The target is a viral replisome organizer.

Target sequence: MAEKRMFSAKIIESDAFLDIPATAQMLYFHICMNADDDGFVNNPRKIIRMCGASDDDLKILIDSRFLLSFDSGVVLVKHWRIHNYIPPDRYKPSCYVDEKGKVGLKQNGAYTTDPKKMVSPVEGNPKKSCYDKEIKLDKR

Starting minibinder sequence: DDDDDEDKLERFFRRFKSPKARRRARRLFYRVVAALHGPEAMRRRLSERQMRRILREILKYYRISLVYNEDGDHVYVAFEPRDQ

The predicted pose of the binder on its target:
């Protein structure tokens, strides 16, 4: 069943993100919508075909460090845990256990594969701020 | 009708007290809406009428919400696919 996905203005309005081409930005949003609850995507090239992006857009996202790539062809949304909170009763751990085992968290909560930057292992999702409010745009 | 949708959108964004946070929320909202619609919407400067049409199409497939705190340090747009 498809799940709610959130997009943080802090990441999306960063100079680094705004400086990549519009089609790479579009691909990023589609990758985020299709990622599992830990931020992994099995076949990013299928998403590229579905949304009308290109392989160059994927390369840009990896080179700009918005995605982490693995030899298996799996990609990971680096800022997944900055974008999303998933309640524990709905959280489905990723089946990409080998890839997840190579990943840790930086001080800022982003994923990293660099052991020098890791400050903790990946465990669960970060807690939602108790002061955040949600307002829904109704459709009738 | 279109006027009722426009009022709902303006009320949605007016919940931000900070003009900076409001601009961030509006830009984020429309950028994700355009991205989910397609590459042409991402590349073009759309009129307000065109964007409302795109929004109505996207709302057939997604529930959309805004998540924020009063300080404006946390500003998010959330998209939840409808079960259809």

All structures and binding outcomes here are computed predictions, and none comes from a laboratory assay.

Binder Ile64, in the first strand, makes a backbone hydrogen bond with target Leu137. How does the I64E mutant compare with the starting design, which serves as the parent sequence?

Result: The modelled interaction gets much weaker, and no reliable bound structure emerges. Glutamate has the same backbone groups, so the likely problem is a charge where hydrophobic bulk supported the strand.

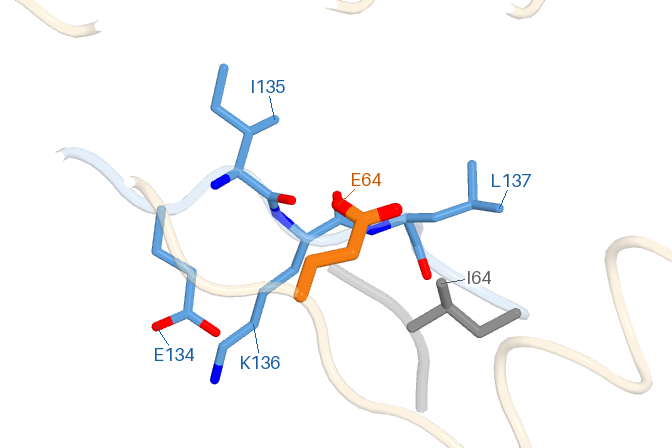
I64E is overlaid on the parent's pose beside target Glu134 to Leu137, with the old side chain gray, the new one orange and target residues blue. Here and below, any dashes link polar atoms that lie close in one sampled model; the text goes by what most predictions agree on, which may be fewer bonds.

In the binder's first helix, Arg15 rests against target Ile135. What does R15K do?

Result: Predicted affinity is essentially unchanged, and the parent sequence stays. Lysine still meets Ile135, probably because either residue offers a long aliphatic stem.

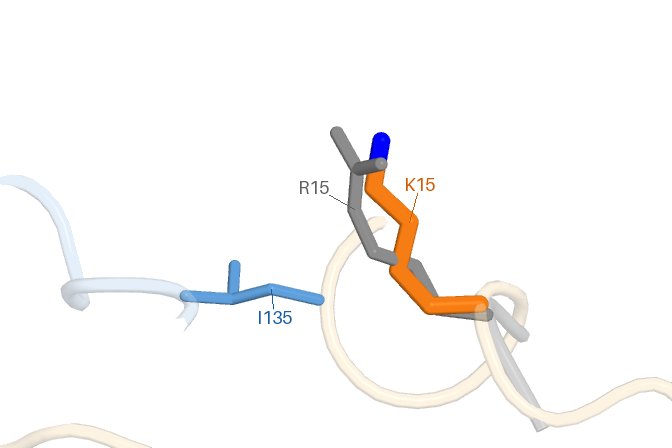
R15K is shown with target Ile135.

The I64D/H74F mutant changes the binder's Ile64, paired with target Leu137, and His74, a loop residue with no consistent target contact. How does it fare?

Result: It underperforms badly in silico, and its placement on the target is uncertain. Neither substitution is isolated, but the resemblance to I64E suggests that position 64 tolerates acids poorly.

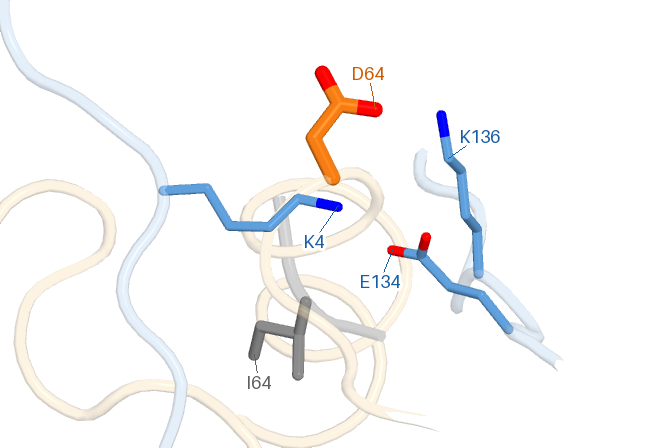
I64D is overlaid on the parent's pose near target Lys4, Glu134 and Lys136.

Binder Val67, in the first strand, lies against target Met6 and Glu134, while Ala78, in the second, touches target Lys4. What follows from V67T/A78F?

Result: Predicted affinity decreases sharply. Thr67 contacts target Tyr131, Lys133 and Glu134, while Phe78 takes over Met6, and binder Arg15 leaves target Ile135. Added polarity at 67 or crowding at 78 could be responsible.

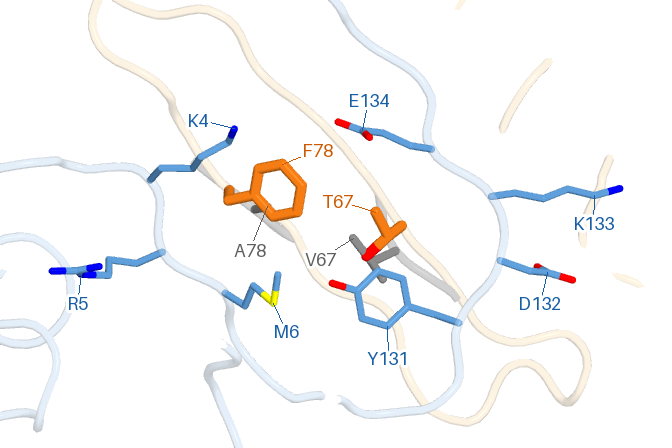
V67T/A78F is shown with target Lys4 to Met6 and Tyr131 to Glu134.

In the binder's second helix, Ala35 touches target Met26 and Phe29 and has a backbone hydrogen bond to His30. Met42, in the third helix, covers target Ala22 and Met26. What is the effect of A35P/M42E?

Result: The pair is expected to hurt greatly. Pro35 keeps alanine's contacts, but Glu42 has no lasting partner. Proline may strain the helix, and glutamate is a poor match for a nonpolar patch, so either could contribute.

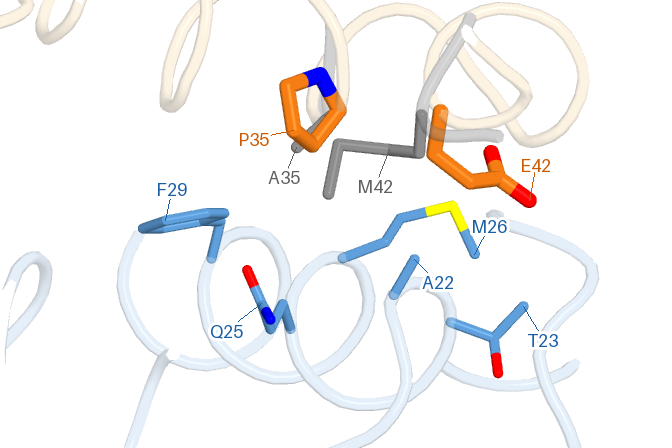
A35P/M42E is shown with target Ala22, Thr23, Gln25, Met26 and Phe29.

Glu70, in a binder loop, only grazes target Lys133. Does E70Y make a difference?

Result: The modelled interaction is about as strong as before, so the substitution is not kept. Tyr70 leans on target Asp132 and forms a hydrogen bond to it involving the backbone, but these new contacts bring no evident benefit.

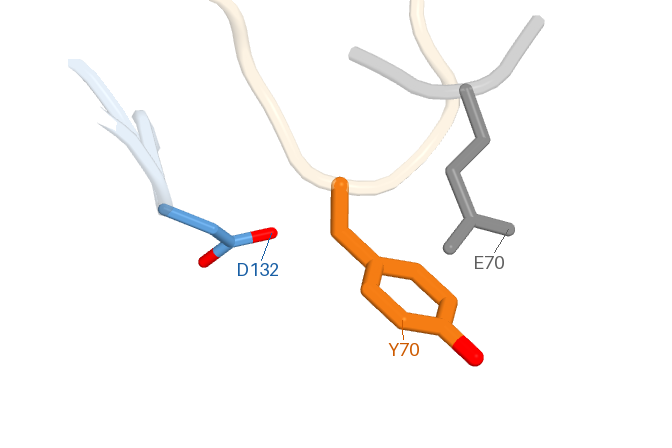
E70Y is shown by target Asp132, with the old binder overlaid on the new pose.

Binder Met42 sits on target Ala22 and Met26, and its neighbor Arg43 brushes target Thr23. How does M42I/R43G compare with the parent sequence?

Result: The two perform alike in silico, and the parent sequence remains. Ile42 contacts target Ala22, Gln25 and Met26, while Gly43 just skims Ala22. Unlike glutamate, isoleucine preserves the nonpolar cover, which may explain the tolerance.

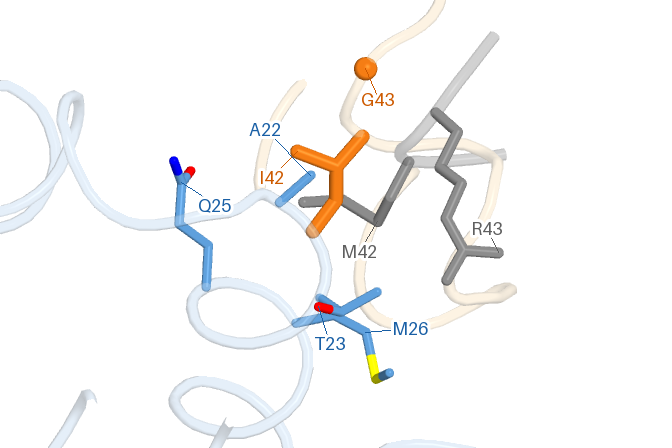
M42I/R43G is shown with target Ala22, Thr23, Gln25 and Met26.

Arg24, in the binder's second helix, lies against target Glu13 and forms a salt bridge with it. What happens with R24K?

Result: Predicted affinity holds roughly steady, and the substitution is left behind. Lys24 has no persistent target contact, but binder Arg27, already salt-bridged to Glu13, now packs against it too and may compensate.

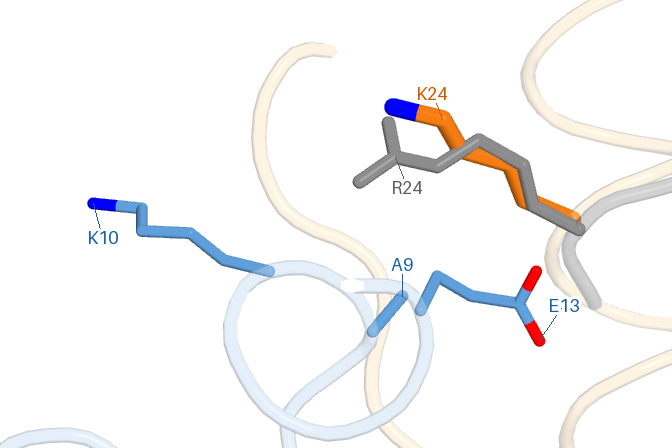
R24K is shown near target Ala9, Lys10 and Glu13.

Leu66, in the binder's first strand, pairs through its backbone with target Ile135. How does L66K fare?

Result: It is expected to reduce affinity. The backbone hydrogen bond survives, while farther away binder Met42 loses target Ala22. The local contacts do not explain the decline, though a charge could disturb hydrophobic packing within the binder.

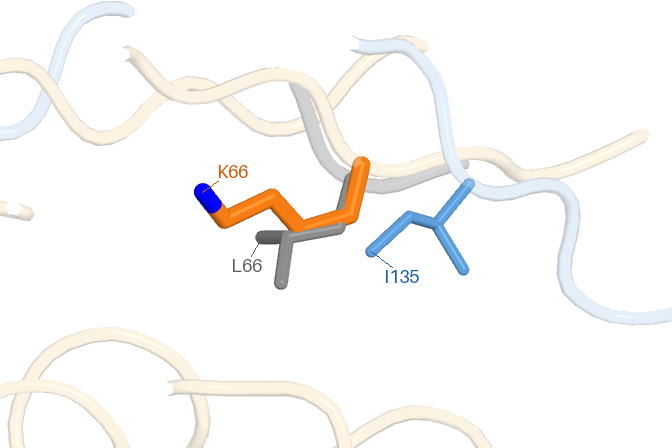
L66K is shown with target Ile135.

Binder Ala35 fits against target Met26 and Phe29, with a backbone hydrogen bond to His30. What does A35Y do on its own?

Result: The modelled interaction gets weaker. Tyr35 retains Phe29 and both touches and hydrogen-bonds to target Gln25, but the Met26 and His30 contacts disappear. The ring probably needs more room than this close helix contact allows.

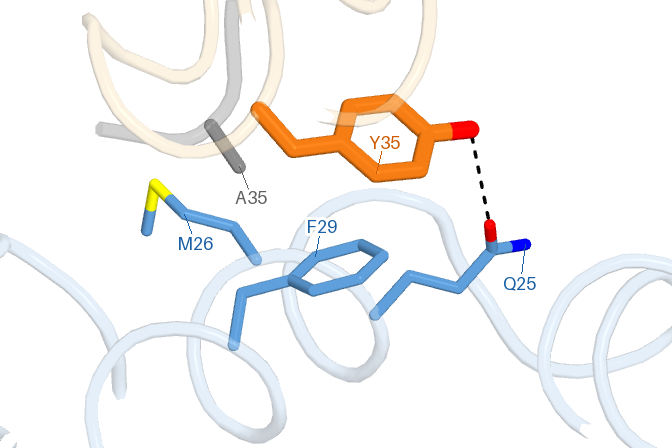
A35Y is shown with target Gln25, Met26 and Phe29.

Binder Val67 contacts target Met6 and Glu134. What is the effect of the single substitution V67Y?

Result: Predicted affinity increases, and this mutant becomes the parent sequence. Tyr67 keeps both contacts, reaches target Tyr131 and hydrogen-bonds to target Lys4 and Glu134. Binder Phe16 also settles against target Ile135. Tyrosine likely suits this mixed surface because its ring covers nonpolar atoms while its hydroxyl reaches charged groups, a span the short threonine could not offer.

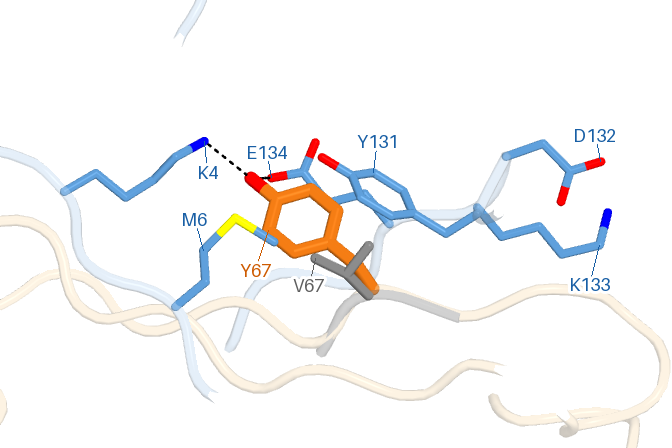
V67Y is shown with target Lys4, Met6 and Tyr131 to Glu134.

In the binder's first strand, Ser65 touches and hydrogen-bonds to target Glu134. In the second, Val75 pairs through its backbone with target Ala9. How does S65P/V75L compare with the new parent sequence?

Result: The mutant falls far short of it in silico, with no dependable binding arrangement. Proline lacks both an amide hydrogen and serine's hydroxyl, and it fits strands poorly. That makes it the likelier cause, although V75L cannot be excluded.

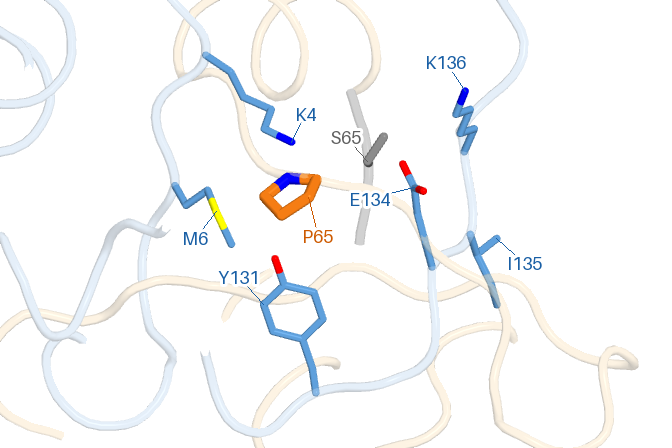
S65P is overlaid on the parent's pose near target Lys4, Met6, Tyr131 and Glu134 to Lys136.

Tyr76, in the binder's second strand, nestles among target Met6, Phe7, Ser8, Ser129 and Tyr131. What follows from Y76W?

Result: The substitution is expected to hurt. Trp76 keeps those neighbors, touches target His83 and hydrogen-bonds to the backbone of Ile82 and His83. However, binder Glu70 loses its packing on target Lys133, and binder His74 leaves target Cys130. The larger ring may displace that loop, offsetting its own added contacts.

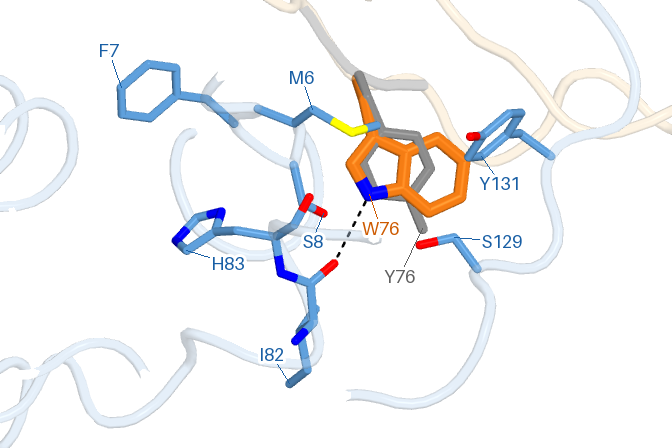
Y76W is shown with target Met6 to Ser8, Ile82, His83, Ser129 and Tyr131.

Gly72, in the loop between the binder's strands, has no regular contact with the target. Does G72L matter?

Result: The modelled interaction gets far weaker. Leu72 scarcely reaches target Cys130, while binder Glu70 and Pro81 lose their packing on target Lys133 and Ala2, respectively. The turn may require backbone angles that glycine adopts easily and leucine does not.

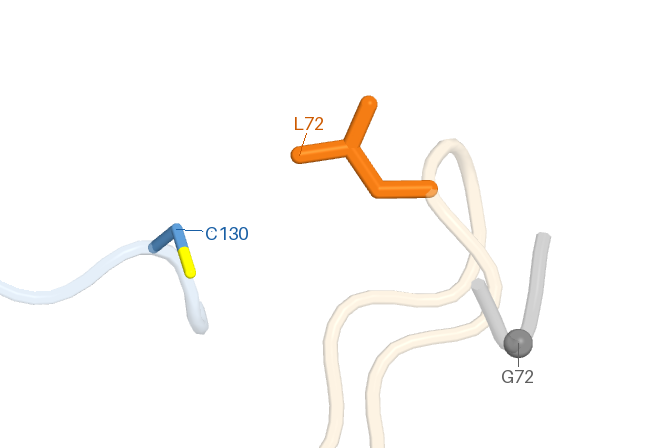
G72L is shown near target Cys130, with the old binder overlaid on the new pose.

Gly38 links the binder's second and third helices and lightly touches target Met26. What happens with G38V?

Result: Predicted affinity decreases. Val38 finds no stable target contact. Binder Leu36 gains target Phe29 and Met33, but binder Arg31 loses Phe29 and Pro39 loses Met26. A branched side chain probably reshapes the turn and shifts the adjoining helices.

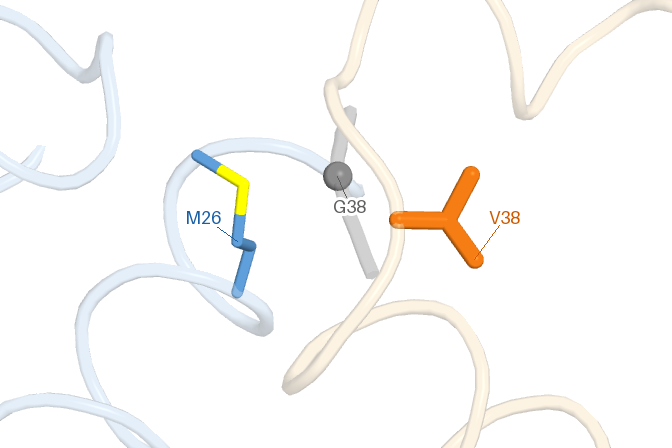
G38V is shown near target Met26.

Phe79, in the binder's second strand, packs against target Phe7 and Met33 and pairs through its backbone with target Arg5. How does F79E fare?

Result: It is expected to reduce affinity severely. Glu79 makes only glancing contact with target Ala2 and Met33, and the strand pairing at this position is gone. Binder Phe12 also loses target Leu137, while Arg15 and Phe16 lose Ile135. Placing a charge in this hydrophobic cluster appears to loosen a much wider area.

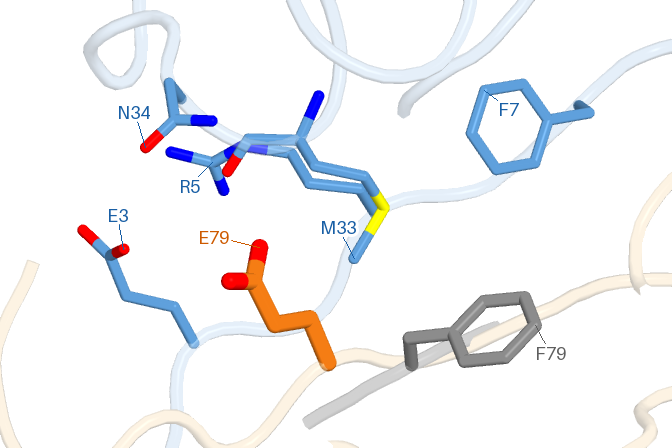
F79E is shown with target Glu3, Arg5, Phe7, Met33 and Asn34.

Val32, in the binder's second helix, touches target Phe7 and Phe29. In the current parent sequence, loop residue His74 rests on target Cys130. What does V32A/H74N do?

Result: The mutant outperforms the parent sequence in silico, and both substitutions are kept. Ala32 retains only Phe29, while Asn74 stays on Cys130 and hydrogen-bonds to its backbone and to target Lys10. Binder Leu36 gains target His30, and binder Asn69 gains target Tyr131 and a hydrogen bond to the Cys130 backbone. The small amide may organize the loop, and alanine may let the helix settle, but their contributions cannot be separated.

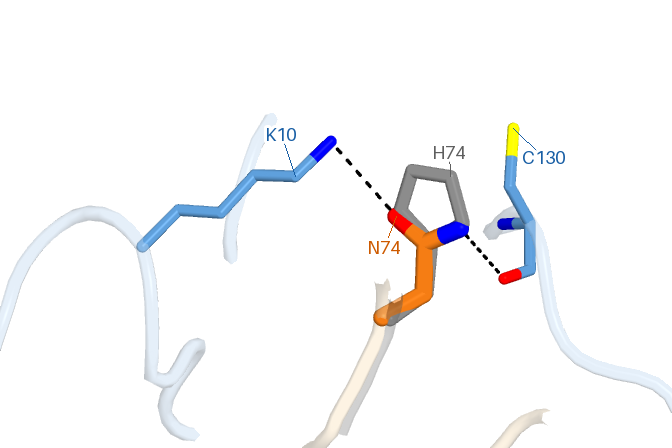
H74N is shown with target Lys10 and Cys130.

The best design overall carries V32A/V67Y/H74N, and its predicted binding is far stronger than that of the starting design.

Final sequence: DDDDDEDKLERFFRRFKSPKARRRARRLFYRAVAALHGPEAMRRRLSERQMRRILREILKYYRISLYYNEDGDNVYVAFEPRDQ

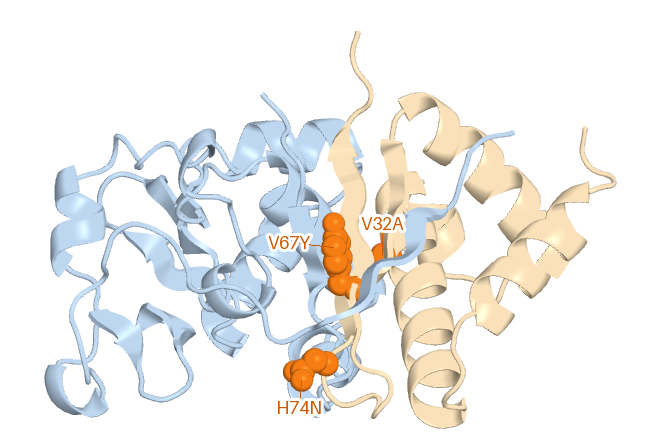
The final complex shows the target in pale blue, the binder in pale orange and the side chains that differ from the start as orange spheres.

The predictions favor a binder that pairs backbones with two target segments. Binder positions 64, 66 and 68 run along target Leu137 to Asp132, and positions 75, 77 and 79 along target Ala9 to Arg5. Hydrophobic side chains are preferred at 64, 66 and 79, with Phe79 lying against target Phe7 and Met33. Tyrosine is favored at 67, where it combines packing with hydrogen bonds, and at 76, where it does better than tryptophan.

On the target's helical face, the models favor a compact binder Ala35 against target Met26 and Phe29, with methionine or isoleucine nearby at 42. Alanine at 32 and the hydrogen-bonding asparagine at 74 are supported as a pair. Binder Phe12, Phe16, Phe29, Leu55 and Leu59 provide nonpolar cover for target Ile135 and Leu137, while binder arginines meet target Glu13. Positions 15, 24 and 70 accept the replacements tried with little predicted effect.

The predictions argue against charges at the hydrophobic strand positions, a bulky ring at 35 and larger residues in place of the turn glycines 38 and 72. Proline in a helix or strand is also suspect, although it appears only alongside other substitutions. Extra contacts alone are not expected to help, especially when they come at the cost of existing ones.